We start with a 63-residue minibinder that lays two helices and an N-terminal loop against a C-type lectin domain-containing protein from the pike-perch, Sander lucioperca. Every structure and binding outcome here is a prediction, with no affinity measurement behind it.

The target sequence is: MLFTYTILSCFTSFCKLPLDSLFLSALLPLSLGFSRKYQYVNLLKTWKEAQSYCRENFADMATIETVEDGASVRKILLQSTYTWTWIGLYLDLRGWKWSDQSKASFRMWMSGEPNGGAGEPCAVGSVNGWNDVRCIDKRPFICSG

The starting binder is: QFDYDEEFIKLMEQKVERMKKMRAAAKAAGEADTAEGKELEKNLKDMEKLVEIAKAQLAASQQ

In silico complex, binder last:
Amino acid sequence: MLFTYTILSCFTSFCKLPLDSLFLSALLPLSLGFSRKYQYVNLLKTWKEAQSYCRENFADMATIETVEDGASVRKILLQSTYTWTWIGLYLDLRGWKWSDQSKASFRMWMSGEPNGGAGEPCAVGSVNGWNDVRCIDKRPFICSG
Amino acid sequence: QFDYDEEFIKLMEQKVERMKKMRAAAKAAGEADTAEGKELEKNLKDMEKLVEIAKAQLAASQQ
């Protein structure tokens, strides 16, 4: 399933009034009739194997485009039993990119991250934000779609 | 990037408790030394560290 958002206001919600936590900022996605759905997959796979799994069984690995997407993923991660879970972000020669080719610039890196450079070109999520790690470790993951 | 509050930290602590139960179950099943059991132990220690970081950040924001 393909999700698209058109956001004319400040992208990061950081520019919103304090009342935006009351579902006001969610009205725009509802007017479009679409939202991202995430599925936690409790299988231990490398980042590439997780990507293949998500593409075969869903749309792709998780893409997190907004604060609201981040909150949805964090809610899932609070219920999981692993600290680190693959998300669809990876580093190539031009920078950090989403597996589904989303152009979203939203990021939730933990303080001081990313810090591993080319040696850690894949991203994991936690309830505290994202970290860069080696792509070959086997971890649970989140698919989108 | 987001504020921690006492309620969120309580949820993080509940996750730690579920992970401790999983560790105990793995130990009881004789699976603590498997790759999965060792990964669970590492994840638990990392999650406990994240709780400590969140608590420190909340305390600093209240000063």

The binder's opening loop and first helix follow a target helix bearing Arg74 and Leu78, then reach the loop from Ser80 to Trp84. Its second helix lies across Thr83 and Trp84 and extends toward the target's Met110, Val127 and Asn128. We compare each mutant with the parent, the best design up to that point.

For the binder carrying Phe8Ile and Leu50His, predicted association with the target is strongly disfavored relative to the parent. Phe8, in the first helix, rests against the target's Arg74 and Leu78, and Leu50, in the second, against Trp84, Met110 and Asn128. The mutant has no reliable placement, and this pair alone cannot tell us which substitution is responsible.

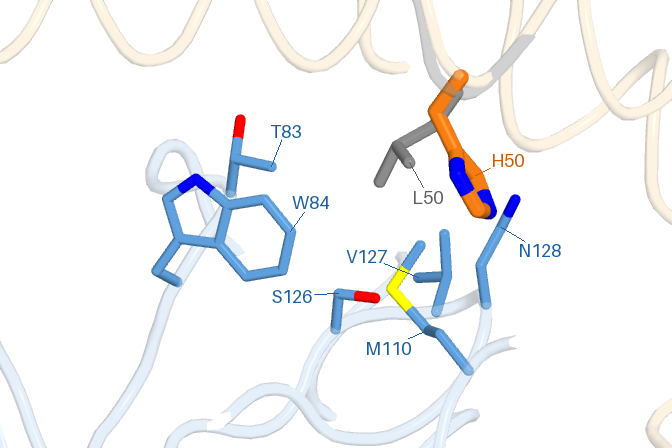
Leu50His is overlaid on the parent's pose near target Trp84, Met110 and Asn128, with the old side chain gray, the new one orange and target residues blue. Each close-up shows one of several predicted models, with close polar atoms joined by dashes; some don't hold up in repeat predictions, and the text doesn't count them.

Following Arg18Val, the modelled complex is less stable. Arg18 reaches from the first helix to hydrogen-bond with the backbone of the target's Leu78 and lean on Gln79. Valine, short and nonpolar, keeps no lasting contact. The binder's Lys15 also loses bonds to the target loop, and new contacts from Phe8 and Glu39 apparently do not compensate.

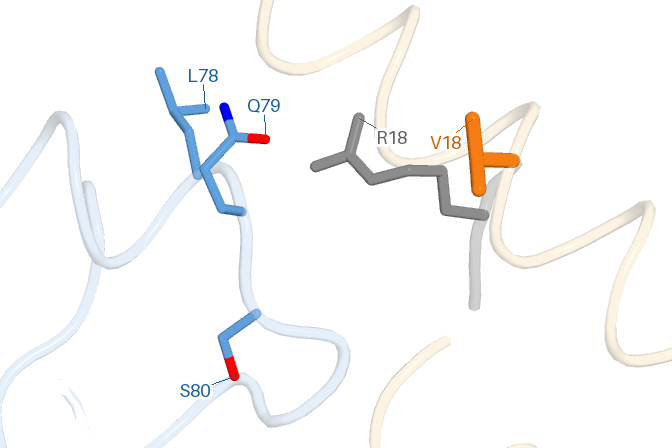
Arg18Val is shown beside target Leu78, Gln79 and Ser80.

After Asn43Val, the binder is expected to bind far more loosely. Asn43, in the second helix, hydrogen-bonds to the target backbone at Thr83 and Trp84. Valine's side chain cannot do that, which may be why no dependable complex emerges.

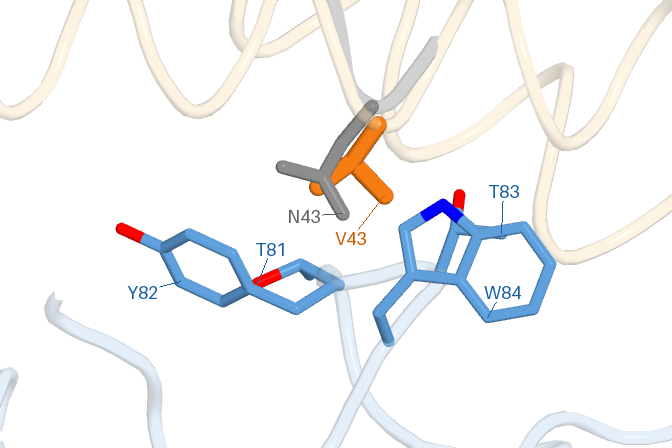
Asn43Val is overlaid on the parent's pose near target Tyr82, Thr83 and Trp84.

In the mutant combining Phe8Asp and Met19Lys, computed recognition of the target is much poorer, with no clear binding arrangement. Both substitutions put charge where nonpolar side chains met the target, Phe8 at Arg74 and Leu78, and Met19 at Thr81. Either could be costly.

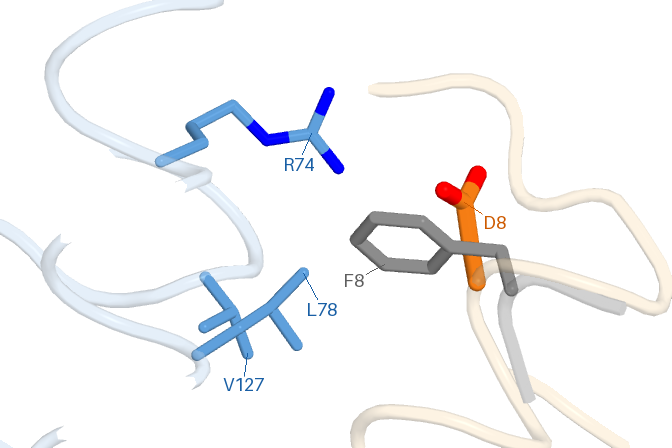
Phe8Asp is overlaid on the parent's pose near target Arg74, Leu78 and Val127.

With Leu50His alone, predicted association is disfavored. Histidine still meets the target's Trp84, Met110 and Asn128, but the hydrogen bond from this position's backbone to Asn128 disappears, and the binder's Lys15, Arg18 and Asp46 lose contacts too. A polar ring probably suits this largely nonpolar patch less well than leucine. The setback is milder than in the earlier pair, suggesting that Phe8Ile added to the damage there.

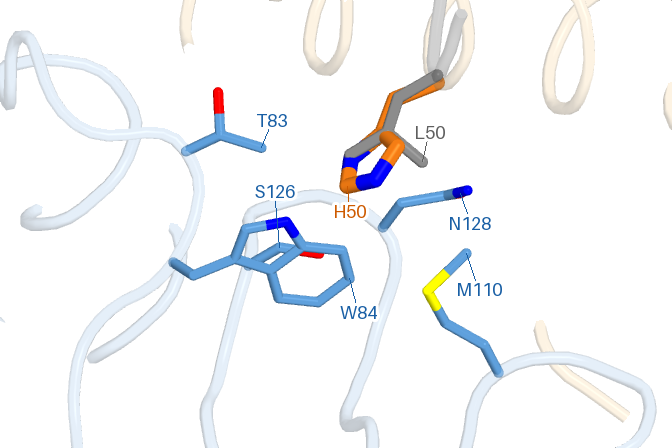
Leu50His is shown among target Trp84, Met110 and Asn128.

Following Asn43Glu and Leu50Arg, the modelled complex is much less stable, and the binder finds no settled position. Glutamate lengthens the side chain that bonded to the target backbone at Thr83 and Trp84, while arginine brings charge to the patch around Met110. We cannot separate their effects.

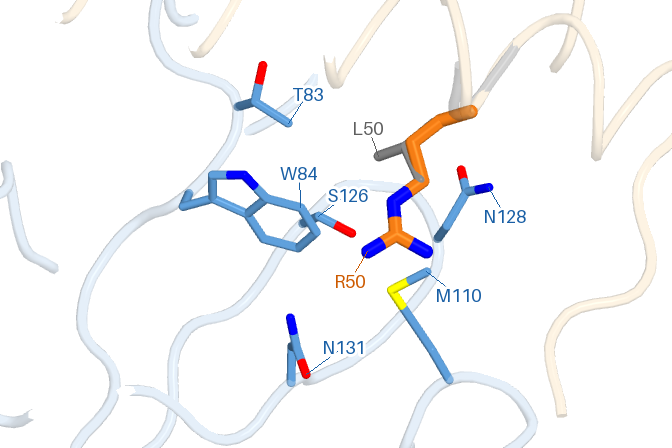
Leu50Arg is overlaid on the parent's pose near target Trp84, Met110 and Asn128.

After Met12Ser, the binder likely binds far more loosely. Met12 extends from the first helix onto the target's Val127. The mutant cannot be placed with confidence, but a small, polar serine would presumably leave that hydrophobic side chain uncovered.

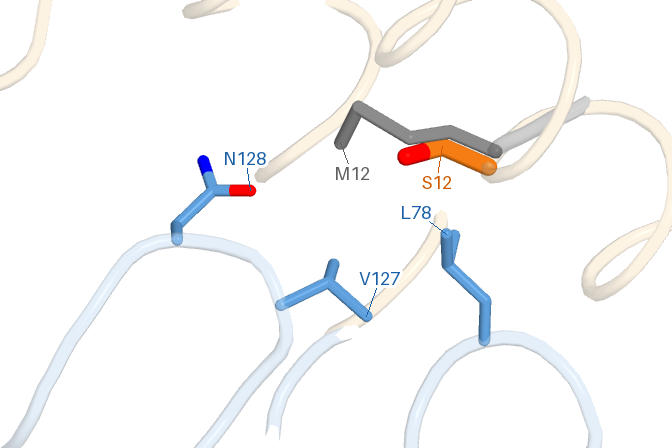
Met12Ser is overlaid on the parent's pose near target Leu78, Val127 and Asn128.

In the Lys15Glu mutant, predicted recognition is much poorer, and no convincing complex forms. Lys15 hydrogen-bonds to the backbone of the target's Leu77, Ser80 and Tyr82, and to the Ser80 side chain, just where the target helix ends. Backbone carbonyls at a helix end welcome a positive donor, so glutamate would probably be repelled.

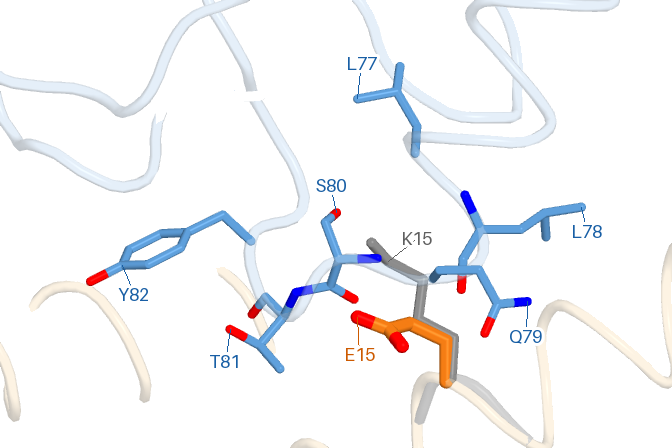
Lys15Glu is overlaid on the parent's pose near target Leu77, Ser80 and Tyr82.

For the binder carrying Leu11Trp and Leu50Ser, computed association is strongly disfavored, leaving its position uncertain. Leu11, in the first helix, touches the target's Leu78, where tryptophan might be too bulky. Serine at 50 would cover little of the target's Trp84 and Met110. Either explanation is possible, or both.

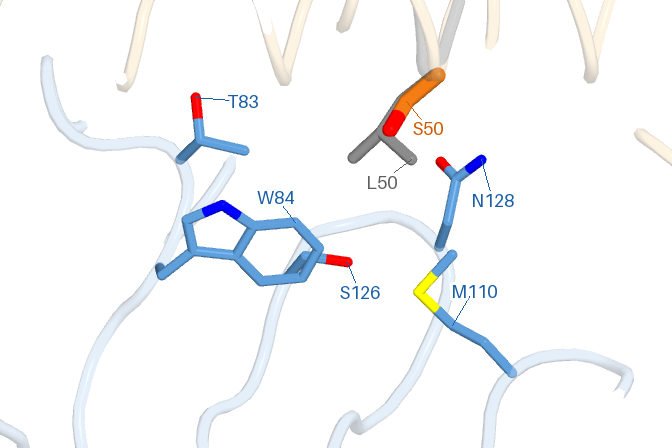
Leu50Ser is overlaid on the parent's pose near target Trp84, Met110 and Asn128.

Following Asp46Ile, the predicted complex is far less stable, with no trustworthy geometry. Asp46, in the second helix, lies against the target's Thr83 and Trp84 and hydrogen-bonds to the latter. Isoleucine offers greasy surface but no acceptor, so the tryptophan seems to need a polar partner here.

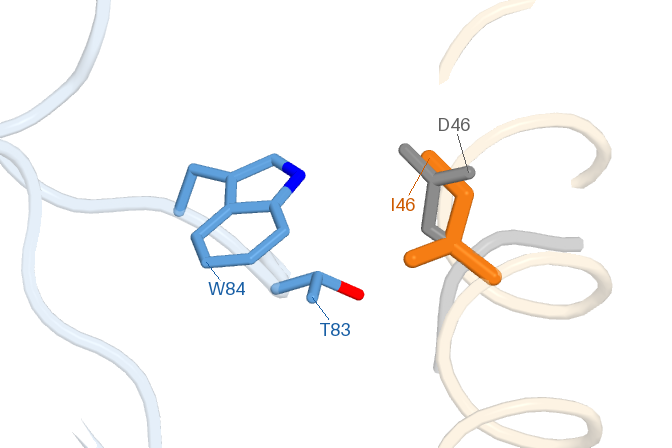
Asp46Ile is shown with target Thr83 and Trp84.

After Met47Leu, the binder is expected to bind more loosely. Met47 spans the target's Thr83 and Val127, whereas leucine only grazes them. The binder's Lys15, Arg18 and Asp46 also lose contacts, although Glu39 gains one with the target's Tyr82. Both side chains are hydrophobic, so methionine's reach and flexibility probably make the difference.

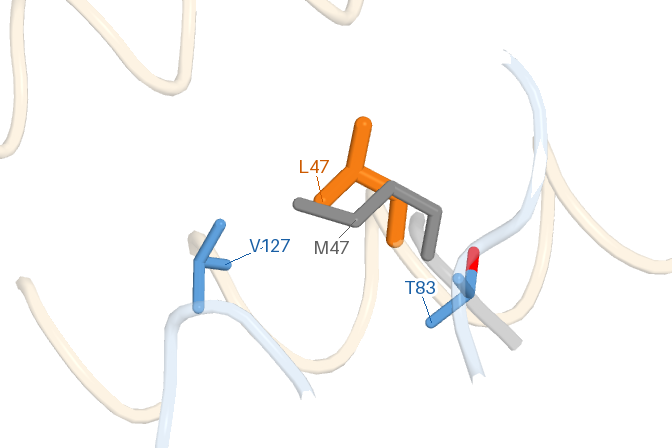
Met47Leu is shown with target Thr83 and Val127.

In the mutant combining Phe2Tyr and Phe8Ile, predicted recognition is better. Phe2, in the opening loop, touched only the target's Arg74, while tyrosine also reaches Met108, Val127, Asn128 and Gly129. Ile8 keeps Arg74 but gives up Leu78, and the backbone of the binder's Asp3 gains a hydrogen bond to Arg74. The smaller residue at 8 may let the loop settle closer, though neither substitution is tested alone. Both are carried forward in the new parent.

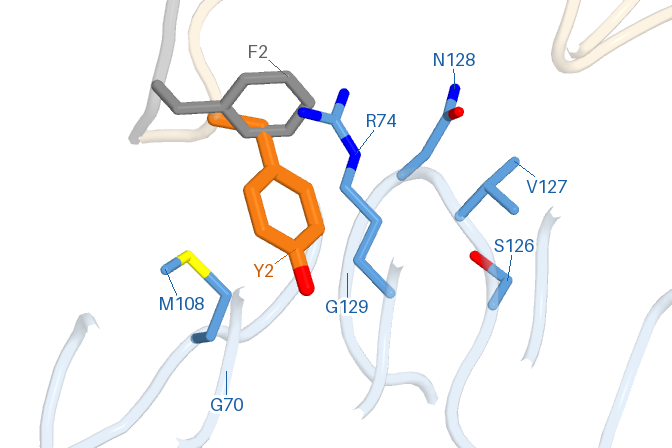
Phe2Tyr is shown with target Arg74, Met108, Val127, Asn128 and Gly129.

With Lys42Arg and Leu50His added to this parent, modelled association is strongly disfavored, and no reliable placement remains. Lys42, in the second helix, has no persistent target contact to lose. Leu50 now touches the target's Thr83 as well as Trp84, Met110 and Asn128, making its replacement the likelier cause.

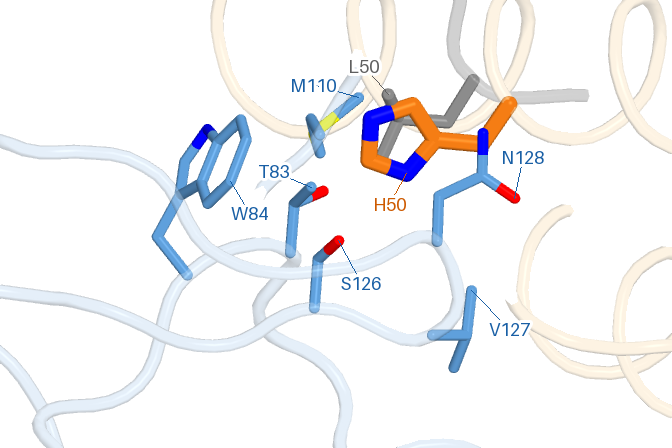
Leu50His is shown with target Thr83, Trp84, Met110 and Asn128.

Following Leu50His by itself on the same parent, the computed complex is far less stable and again poorly defined. Disturbing leucine's seat on the target's Trp84 and Met110 therefore appears sufficient without Lys42Arg. The same substitution cost less in the starting design, so the size of a penalty depends on the background.

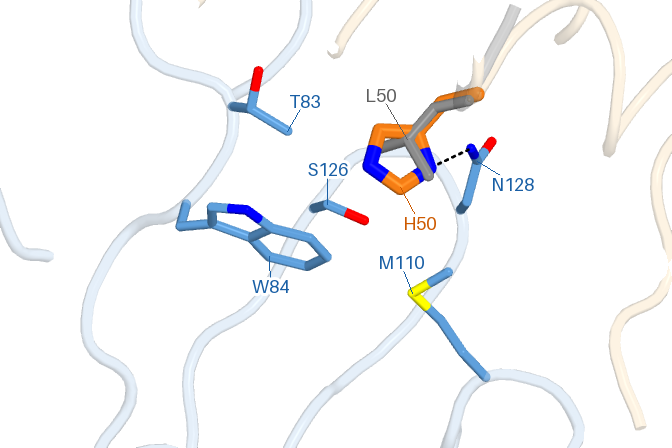
Leu50His is shown near target Trp84, Met110, Ser126 and Asn128.

After Asn43Ile, the binder likely binds far more loosely, with no dependable fit. In this parent, Asn43 hydrogen-bonds to both the backbone and side chain of the target's Thr83. Isoleucine, like valine, is branched and nonpolar, and would presumably leave those groups without a side-chain partner.

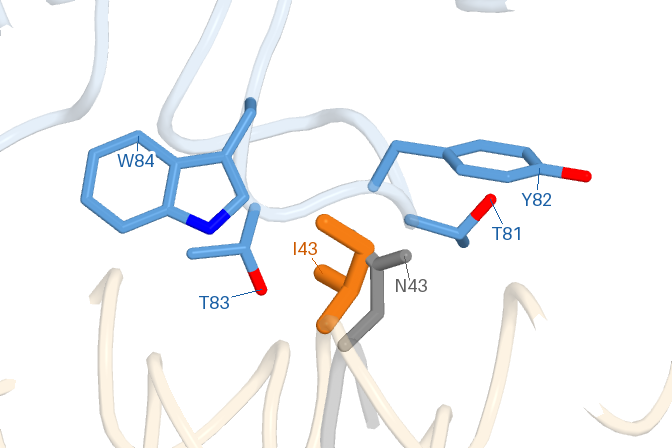
Asn43Ile is overlaid on the parent's pose near target Tyr82, Thr83 and Trp84.

In the Asn43His mutant, predicted recognition is poorer. Histidine keeps the backbone bonds with the target's Thr83, adds one to the Trp84 backbone and presses against Tyr82 through Trp84. However, the bond to the Thr83 side chain goes, as do contacts from the binder's Ile8 to Arg74 and Asp46 to Thr83. Polarity may spare it the larger penalty of isoleucine, while its bulk may disturb the fit.

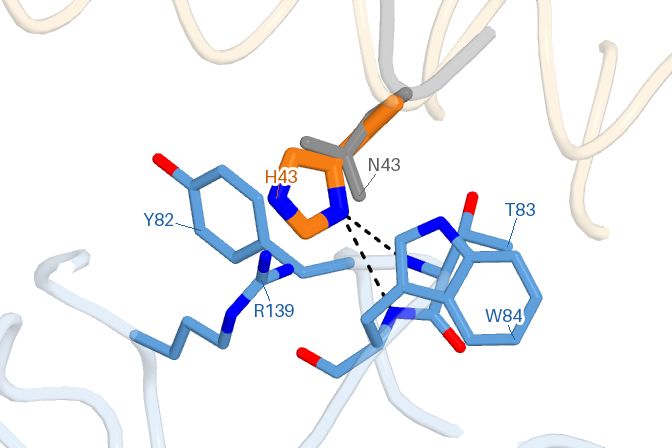
Asn43His is shown with target Tyr82, Thr83 and Trp84.

For the binder carrying Glu36Phe, computed association is favored over the parent. Glu36, in the second helix, has no lasting target contact, and phenylalanine just brushes the target's Tyr82, while the binder's Asp46 loses its contact with Thr83. A nonpolar ring may suit this edge, but the contacts do not really explain the gain. Phe36 joins the parent.

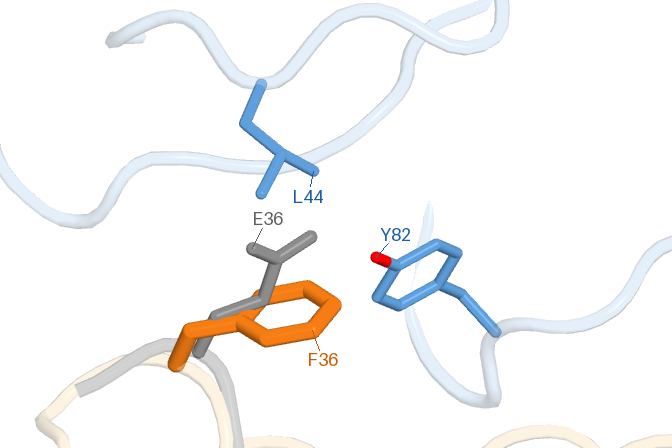
Glu36Phe is shown with target Leu44 and Tyr82.

Following Asn43Asp, the modelled complex is more stable. In the Phe36 parent, Asn43 bonds with the target's Thr83 but no longer with its side chain. Aspartate keeps the existing bonds, restores that one and nestles against the threonine, while the binder's Phe36 now reaches the target's Leu44. Asparagine's size combined with a stronger hydrogen-bond acceptor seems to suit this loop. Asp43 is kept.

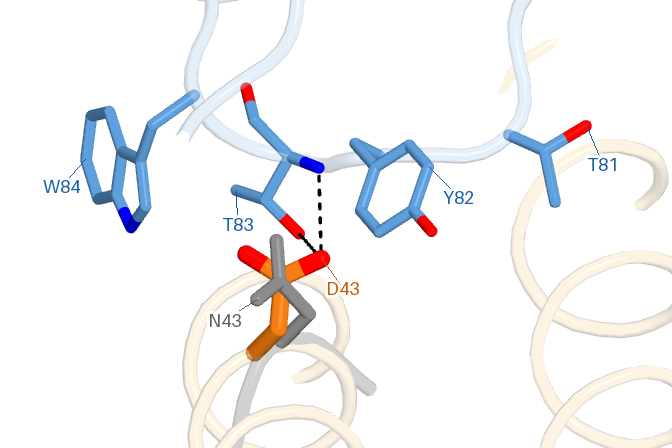
Asn43Asp is shown with target Thr81, Tyr82, Thr83 and Trp84.

After Leu11Asp and Leu50Met, the binder is expected to bind more loosely. Asp11 still touches the target's Leu78, but sets a charge against a nonpolar side chain. Met50 keeps the target's Trp84, Met110 and Asn128 and adds Thr83 and Ser126, yet its backbone bond to Asn128 is lost, as is the contact between binder Phe36 and target Leu44. Neither substitution can be singled out, and the parent stands.

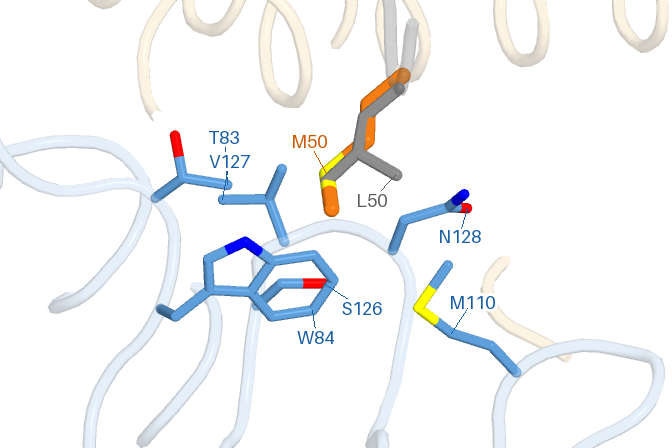
Leu50Met is shown with target Thr83, Trp84, Met110, Ser126 and Asn128.

The best design overall carries Phe2Tyr, Phe8Ile, Glu36Phe and Asn43Asp. It is predicted to bind far better than the start, with a confidently modelled interface in which Tyr2 also hydrogen-bonds to the backbone of the target's Gly70.

Its sequence is: QYDYDEEIIKLMEQKVERMKKMRAAAKAAGEADTAFGKELEKDLKDMEKLVEIAKAQLAASQQ

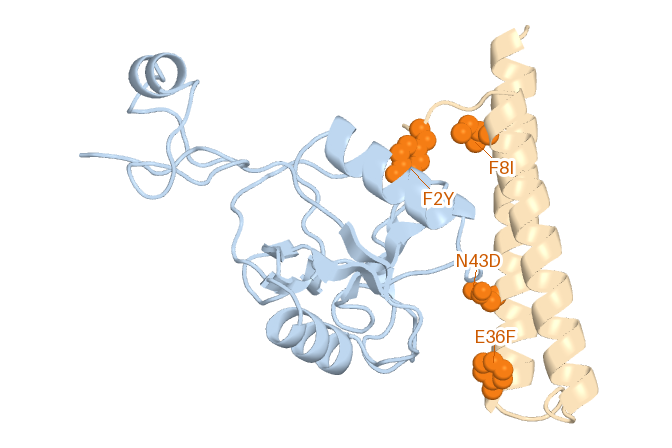
The whole final complex shows the target in pale blue, the binder in pale orange and the side chains that differ from the start as orange spheres.

So what does this target want? At the end of its helix, the predictions favor long, positive donors, the binder's Lys15 and Arg18, facing the backbone from Leu77 to Tyr82. Along the target's Thr83 and Trp84, they favor short polar acceptors, with aspartate at both 43 and 46. Hydrophobic cover comes from the binder's Met12 and Met47 on Val127, and from Leu50 on Trp84 and Met110, where it also keeps a backbone bond to Asn128. At the edges, they favor Tyr2 together with Ile8 near the target's Arg74, and Phe36 near Leu44.

They argue against reversing the charge at binder position 15, shortening 12, 18 or 47, putting branched nonpolar residues at 43 or 46, and placing histidine at 43 or 50. Charges at 8, 11, 19 and 50 are also suspect, though these appear only in paired substitutions.